# Substitutions in an antibody Fv against antibiotic biosynthesis monooxygenase from Labrenzia sp. VG12

Target sequence: MFAVTVLFQIKEGQMDAFMPLMIDNAQASMRLEPGCRQFDVCCDAARPHDVFLYEIYDDEAAFKAHLQTAHFLSFDAAVADMIREKTVRTYLQVAQ

Starting Fv, numbered sequentially along each chain: VH: EVQLLESGGGVVQPGGSLRLSCAASGFTVSKSHMNWVRQAPGRGLEWVSAITALGDYSYYADSVKGRFTISRDNSKNTLYLQMNSLRAEDTAVYYCAKANVGISPDDPSINFDYWGQGTLVTVSS VL: DIVMTQSPLSLPVTPGEPASISCRSSQSLVDGDGYSYLDWYLQKPGQSPQLLIYLASKRASGVPDRFSGSGSGTDFTLKISRVEAEDVGVYYCMQSLLGLYTFGQGTRLEIK

This is the structural model for those sequences.
Amino acid sequence: MFAVTVLFQIKEGQMDAFMPLMIDNAQASMRLEPGCRQFDVCCDAARPHDVFLYEIYDDEAAFKAHLQTAHFLSFDAAVADMIREKTVRTYLQVAQ
Amino acid sequence: EVQLLESGGGVVQPGGSLRLSCAASGFTVSKSHMNWVRQAPGRGLEWVSAITALGDYSYYADSVKGRFTISRDNSKNTLYLQMNSLRAEDTAVYYCAKANVGISPDDPSINFDYWGQGTLVTVSS
Amino acid sequence: DIVMTQSPLSLPVTPGEPASISCRSSQSLVDGDGYSYLDWYLQKPGQSPQLLIYLASKRASGVPDRFSGSGSGTDFTLKISRVEAEDVGVYYCMQSLLGLYTFGQGTRLEIK
Repeated sequence: MFAVTVLFQIKEGQMDAFMPLMIDNAQASMRLEPGCRQFDVCCDAARPHDVFLYEIYDDEAAFKAHLQTAHFLSFDAAVADMIREKTVRTYLQVAQ
Repeated sequence: EVQLLESGGGVVQPGGSLRLSCAASGFTVSKSHMNWVRQAPGRGLEWVSAITALGDYSYYADSVKGRFTISRDNSKNTLYLQMNSLRAEDTAVYYCAKANVGISPDDPSINFDYWGQGTLVTVSS
Repeated sequence: DIVMTQSPLSLPVTPGEPASISCRSSQSLVDGDGYSYLDWYLQKPGQSPQLLIYLASKRASGVPDRFSGSGSGTDFTLKISRVEAEDVGVYYCMQSLLGLYTFGQGTRLEIK
């Protein structure tokens, strides 16, 4: 398994526009990508501009395939102006 | 009005390098899925490279992977293609293209709605 | 890679008559949303390509309604109901399902 974590820090006033797009991309990834095992969208009131993703793929190739999908590229373009910062980390070992 | 203007083409020997530029106006490169597409003389269209709107992912056709690098300068609203280790088969007109990205459930498409005029790259000994 | 195959490669037509161009993909272009991710482009002589049709059947802005697209899955058709002299050029289909986009070989439309 291959894990990906993403932290988005969303610009002031953009969260209400961002979250529906983020949820749509997460749901499309789970529905349409056989190699996407898990895609969680996490929020906390203590950090109201942070959105954290926890994503699990079959392997790194499945994650690279995700990056080429129409729903990812559509999401990426739609939210490009809403994001202050994006931090991505990848993990080759996953224990459950 | 959306406009794309390619430059930097020319004649180069095999193994040489060129950097192509695509100056954009009427839209923001940093909000757009930008692409390079080429056309060899008398031949069809071939997609070459793309960069995501955020700019954190880049894609390449197998024929150019490891030799070409797509990049952008957001302060100049300009897309680049650095071409190294050029071969005769890289001879083509190179187009810059902006992807139109549909964000509604009724229009989820990604398509190339704006193209530049192209710049000719000739690789010959 | 998804291979796109067009036919015919050359299409001579008489002005005012209809024209039809086929495009076939090596695998289905239908996503889970039910749309077929297939575009049509026209390259007129000496010009850059221009978008005609996207999502198999939707006309791009400013494209005359004599152009129509149809098909789903792997088999697609572009139709021109009445060919005009300005329609001369090379027509390309392209798959947009995967970000490594691929074009058909092109169909050259010429006036007889």

All structures and binding effects described here were computed, and none was measured.

## Round 1: VH K31R + VH V101W + VL G32S

VH K31R + VH V101W + VL G32S gave much lower predicted affinity than the starting design. In CDR-H1, arginine preserved the lysine's salt bridge to target D81. The tryptophan in CDR-H3 added target L73 to the valine's contacts with S74 and A77, and the serine in CDR-L1 met target A28 and L32.

Nearby, VH G102 lost its backbone hydrogen bond to target S74 and VH A53 stopped packing on D76 and A77, although VH H33 gained a hydrogen bond to D76. The bulky indole may have displaced neighboring contacts, but it was not tested alone.

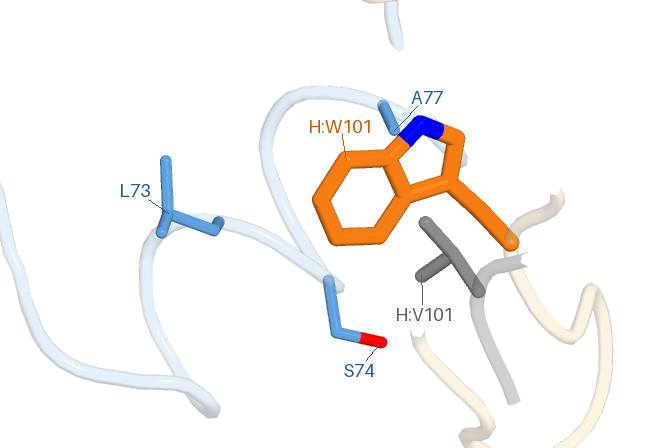
VH V101W beside target L73, S74 and A77, with the old side chain gray, the new one orange and target residues blue. The close-ups each come from a single predicted structure, whose polar contacts are dashed; only those that persist from model to model count as bonds in the text.

## Round 2: VH S30W + VL D33E

Predicted affinity was higher with VH S30W + VL D33E, which became the running best. In CDR-L1, the aspartate had only grazed target R31 and L32, whereas the longer glutamate packed against R31 and formed a salt bridge with it. The tryptophan in CDR-H1, like the serine before it, made only glancing contact. VH H33 also took over from VH A53 in contacting target D76 and A77. The salt bridge was a plausible source of the gain, though the substitutions were not separated.

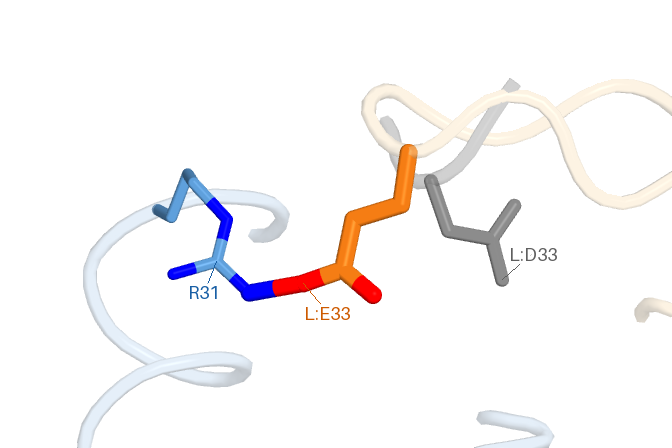
VL D33E beside target R31.

## Round 3: VH W30S + VL G32P

VH W30S + VL G32P left predicted affinity far lower than that of the running best. Proline, which restricts the backbone, rested against target L32, a residue the glycine had scarcely reached. With serine restored at VH 30, VH A53 reclaimed target D76 and A77 from VH H33. These modest exchanges did not explain so large a loss.

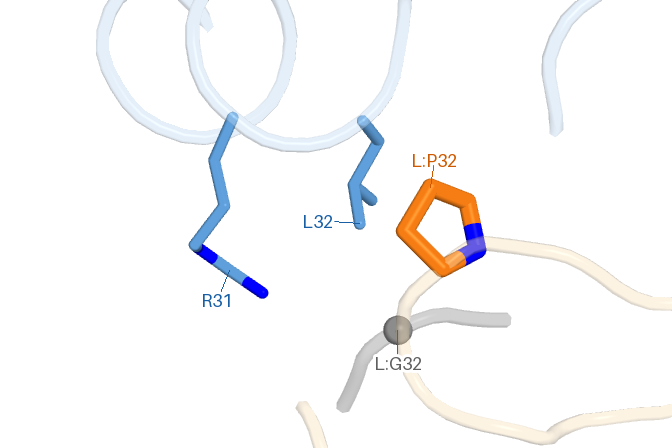
VL G32P beside target R31 and L32.

## Round 4: VH T52N + VL G32P

With VH T52N + VL G32P, predicted affinity was lower. In CDR-H2, the threonine had been only marginally in contact with target D76; asparagine packed against it and formed a hydrogen bond, as suits an amide facing a carboxylate. The proline again met target L32, while VH I110 lost contact with target S74. The local gains did not yield a better design in this background, which still carried VH W30.

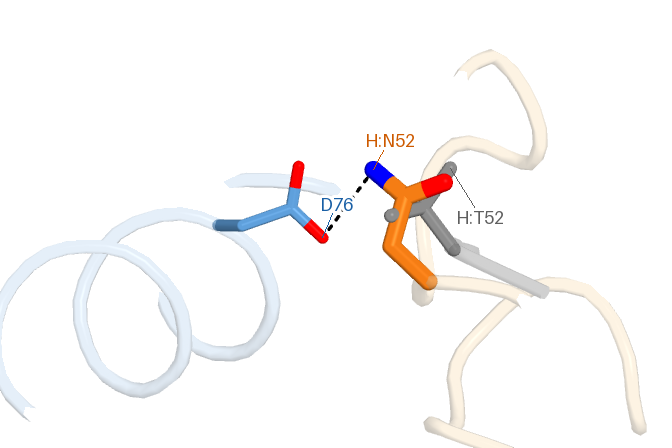
VH T52N beside target D76.

## Round 5: VH T52K + VL G32F

Predicted affinity was much lower for VH T52K + VL G32F, and the complex could not be modelled reliably. The original residues had lightly touched target D76 and L32, respectively. Lysine could in principle pair with aspartate, and phenylalanine with leucine, but either may have been too large for its site.

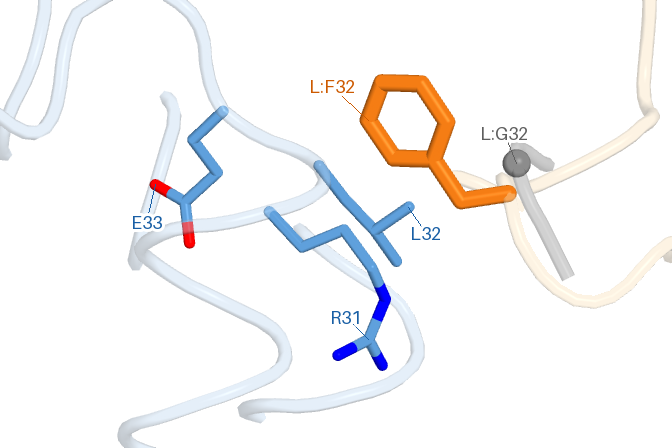
VL G32F laid onto the earlier design's pose, beside target R31, L32 and E33.

## Round 6: VH Y57K + VL L98K

The pair VH Y57K + VL L98K also had far lower predicted affinity, with no dependable binding pose. The CDR-H2 tyrosine had lain against target L67 and F72, while the CDR-L3 leucine had only brushed Q68. A charge beside that hydrophobic pair was probably unfavorable, though the second lysine could have contributed.

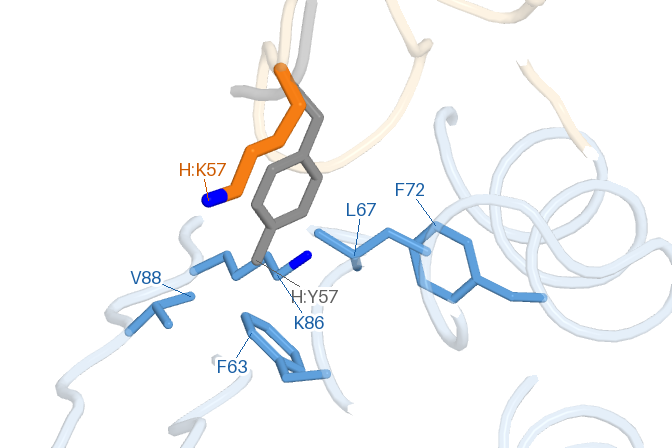
VH Y57K beside target F63, L67, F72, K86 and V88.

## Round 7: VH T52N + VL G32P + VL E33D

VH T52N + VL G32P + VL E33D resulted in lower predicted affinity than the running best. The asparagine and proline made the same contacts as in round 4. The shorter aspartate held the salt bridge to target R31 but gave up the glutamate's packing, and VH G102 gained a backbone hydrogen bond to target S74. Because round 4 had also fallen short, the loss could not be assigned to the shorter acid.

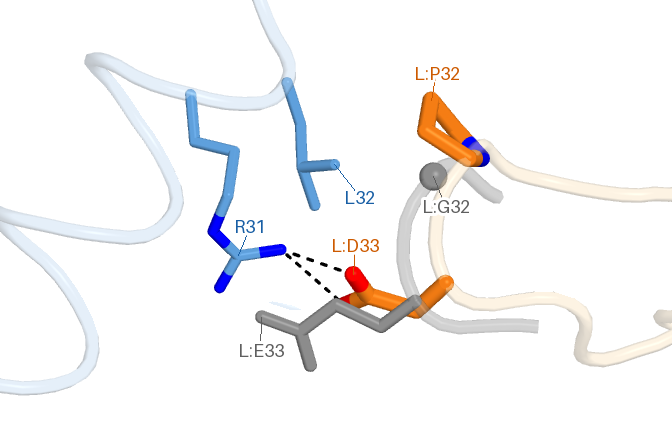
VL E33D + VL G32P beside target R31 and L32.

## Round 8: VH L54H + VH D56T + VH S109T

Predicted affinity dropped to a much lower level with VH L54H + VH D56T + VH S109T, and the binding mode became uncertain. In CDR-H2, the leucine had packed on target A80 and K86, and the aspartate had formed a salt bridge with K86 despite lying near the like-charged D76. The CDR-H3 serine had hardly touched target S74. Replacing both partners of K86 together was a likely cause.

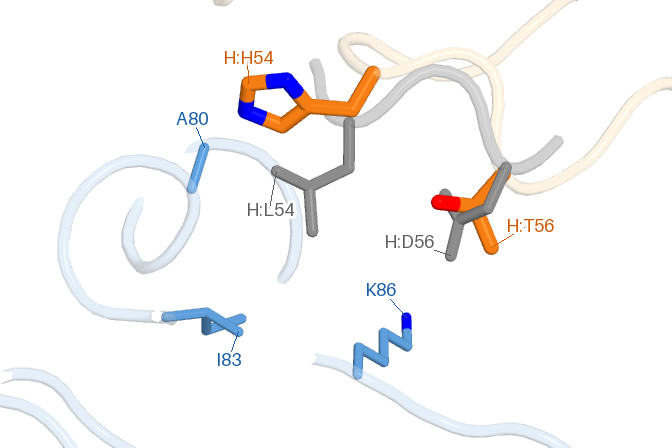
VH L54H + VH D56T beside target A80, I83 and K86.

## Round 9: VH W30S + VH T52N + VL G32P

VH W30S + VH T52N + VL G32P had higher predicted affinity and became the running best. The serine made no stable target contact, the asparagine hydrogen-bonded to target D76, and the proline packed on target L32. VH A53 replaced VH H33 against target D76 and A77, regaining its backbone hydrogen bond to D76.

This design differed from round 3 only by VH T52N, and from round 4 only by VH W30S, so each helped in the presence of the other. One interpretation was that D76 was best engaged by VH N52 and A53 together, an arrangement that VH W30 disfavored. The proline's own contribution remained unresolved.

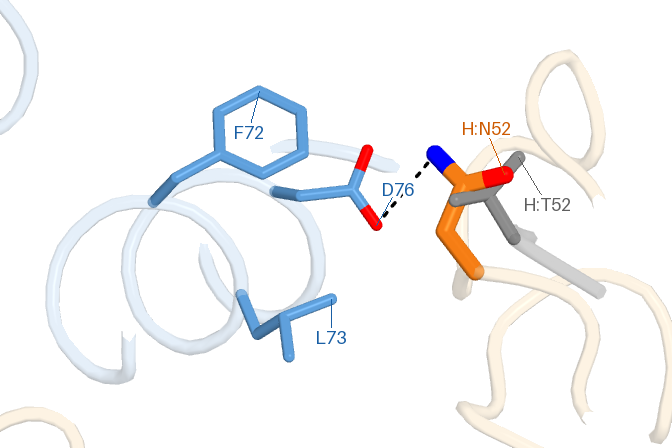
VH T52N beside target F72, L73 and D76.

## Round 10: VH K31L + VH Y57D + VL Y37R

For VH K31L + VH Y57D + VL Y37R, predicted affinity was far lower and no trustworthy pose emerged. Leucine could not supply the lysine's salt bridge to target D81. Charged residues also replaced the tyrosines that had packed on target L67 and F72 (VH) and A70 (VL). Any of these mismatches could have been responsible.

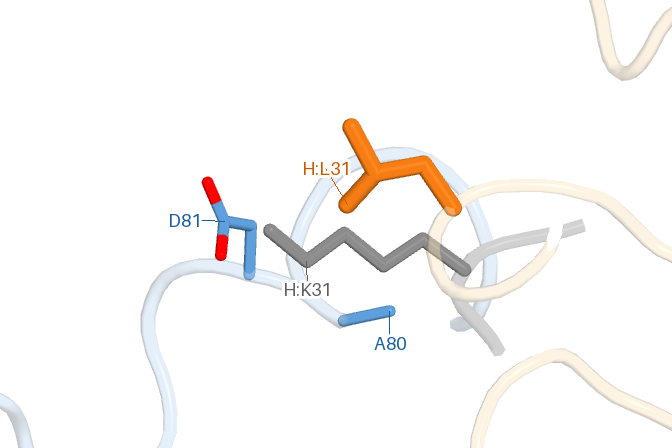
VH K31L laid onto the earlier design's pose, beside target A80 and D81.

## Round 11: VH Y57Q + VL G99A

VH Y57Q + VL G99A left predicted affinity essentially unchanged and was not carried forward. Glutamine retained the tyrosine's contact with target L67 but lost F72. In CDR-L3, alanine kept the backbone hydrogen bond to target Q68 and added packing, while VL L98 replaced VL L100 against Q68. An aromatic ring at VH 57 thus appeared dispensable here, although the alanine may have offset a loss.

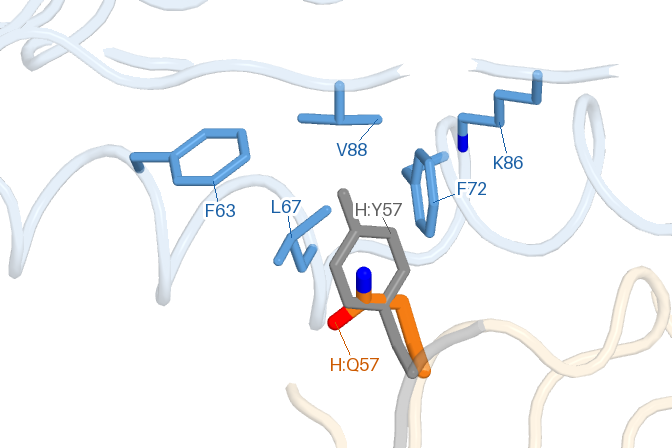
VH Y57Q beside target F63, L67, F72, K86 and V88.

## Round 12: VH A53T + VH L54G

Much lower predicted affinity followed VH A53T + VH L54G. Threonine kept the alanine's contacts, adding a second hydrogen bond to target D76 and packing on A80. Glycine, however, lost the leucine's packing on target A80, I83 and K86 and its backbone hydrogen bond to D76. Removing that hydrophobic side chain probably outweighed the threonine's gains.

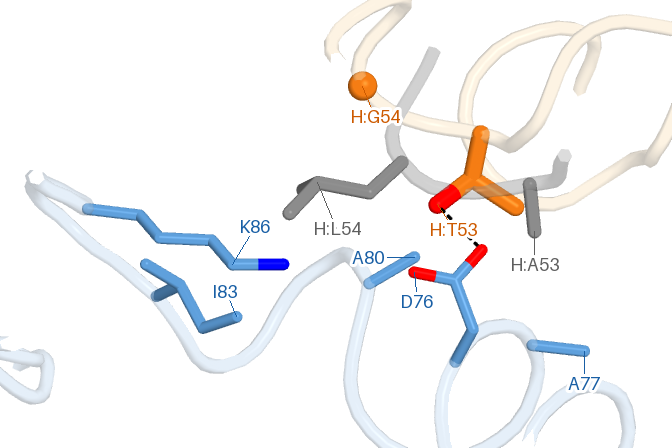
VH A53T + VH L54G beside target D76, A77, A80, I83 and K86.

## Round 13: VH Y59K + VL G99S

With VH Y59K + VL G99S, predicted affinity was far lower, and the Fv could not be placed with confidence. The CDR-H2 tyrosine had hydrogen-bonded to the backbone of target L67 and packed on L67, Q68 and L73, a dual role that lysine was unlikely to fill. The glycine had bonded to target Q68 through its backbone. Since alanine had preserved that bond, the tyrosine's removal was the likelier cause.

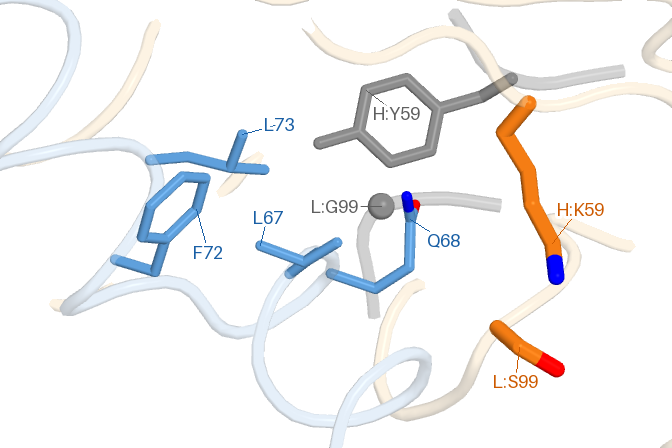
VH Y59K + VL G99S beside target L67, Q68, F72 and L73.

## Round 14: VL Y37F + VL L97Y

VL Y37F + VL L97Y gave higher predicted affinity and became the running best. Removing the hydroxyl in CDR-L1 left only slight contact with target A70, and the new CDR-L3 tyrosine lost the leucine's faint contacts with target Q68, T69 and A70. Elsewhere, VH V101 replaced VH I110 against target L73, and VL E33 gained packing on target L32. Direct contacts did not explain the gain, which may have reflected loop repositioning.

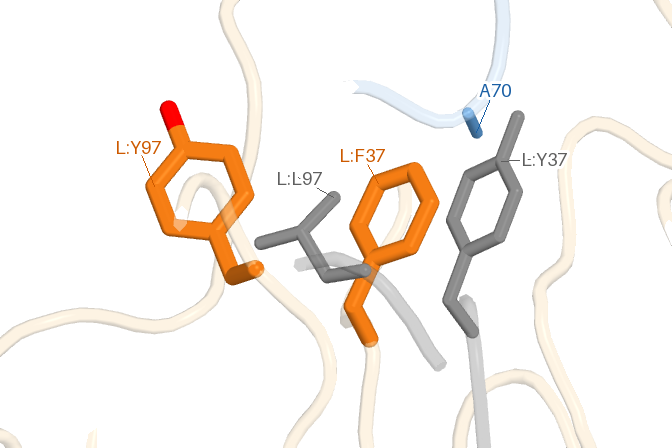
VL Y37F + VL L97Y beside target A70.

## Round 15: VH D56S + VH Y57F

Predicted affinity was lower with VH D56S + VH Y57F. Serine removed the negative charge near target D76 but reduced the salt bridge with K86 to a hydrogen bond. Phenylalanine kept target L67 and F72 and added F63. The lost charge pair may have mattered more than the added packing, though neither substitution was tested alone.

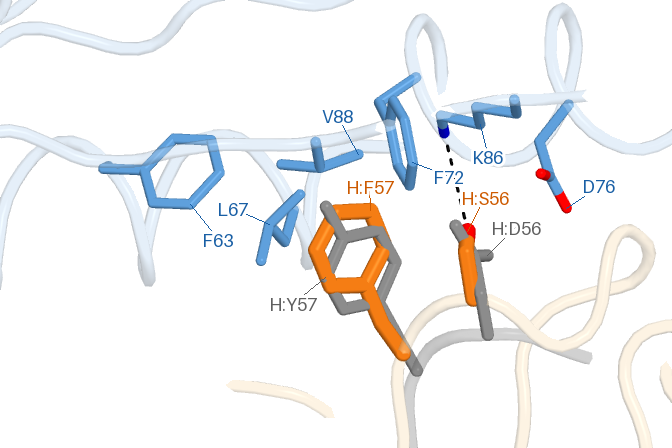
VH Y57F + VH D56S beside target F63, L67, F72, D76, K86 and V88.

## Final design

The round 14 design was the best overall, with a confidently modelled interface and much higher predicted affinity than the start. It carried VH T52N + VL G32P + VL D33E + VL Y37F + VL L97Y.

Final sequences: VH: EVQLLESGGGVVQPGGSLRLSCAASGFTVSKSHMNWVRQAPGRGLEWVSAINALGDYSYYADSVKGRFTISRDNSKNTLYLQMNSLRAEDTAVYYCAKANVGISPDDPSINFDYWGQGTLVTVSS VL: DIVMTQSPLSLPVTPGEPASISCRSSQSLVDPEGYSFLDWYLQKPGQSPQLLIYLASKRASGVPDRFSGSGSGTDFTLKISRVEAEDVGVYYCMQSYLGLYTFGQGTRLEIK

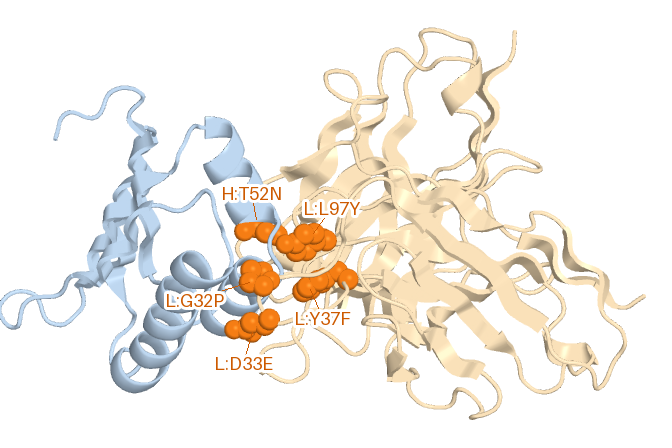
The final complex, with the target pale blue, the Fv pale orange and side chains that differ from the start as orange spheres.

## What the predictions favored

The predictions favored an interface centered on CDR-H2. Target D76 was best served by an amide at VH 52 and the backbone of VH 53 and 54, with serine rather than tryptophan at VH 30. Hydrophobic contacts came from leucine at VH 54 against target A80 and I83, tyrosines at VH 57 and 59 around L67, and VH V101 and I110 against L73 and A70. Three charge pairs flanked these: VH K31 with target D81, VH D56 with target K86, and VL E33 with target R31. The best design also placed VL P32 against target L32 and had aromatic residues at VL 37 and 97.

The predictions argued against charges at VH 57 or 59, loss of VH L54 or D56, and large residues at VH 52, VH 101 or VL 32, although each was tested only alongside other substitutions. Added contacts alone were a poor guide to predicted affinity, and substitutions that fell short in one background could help in another.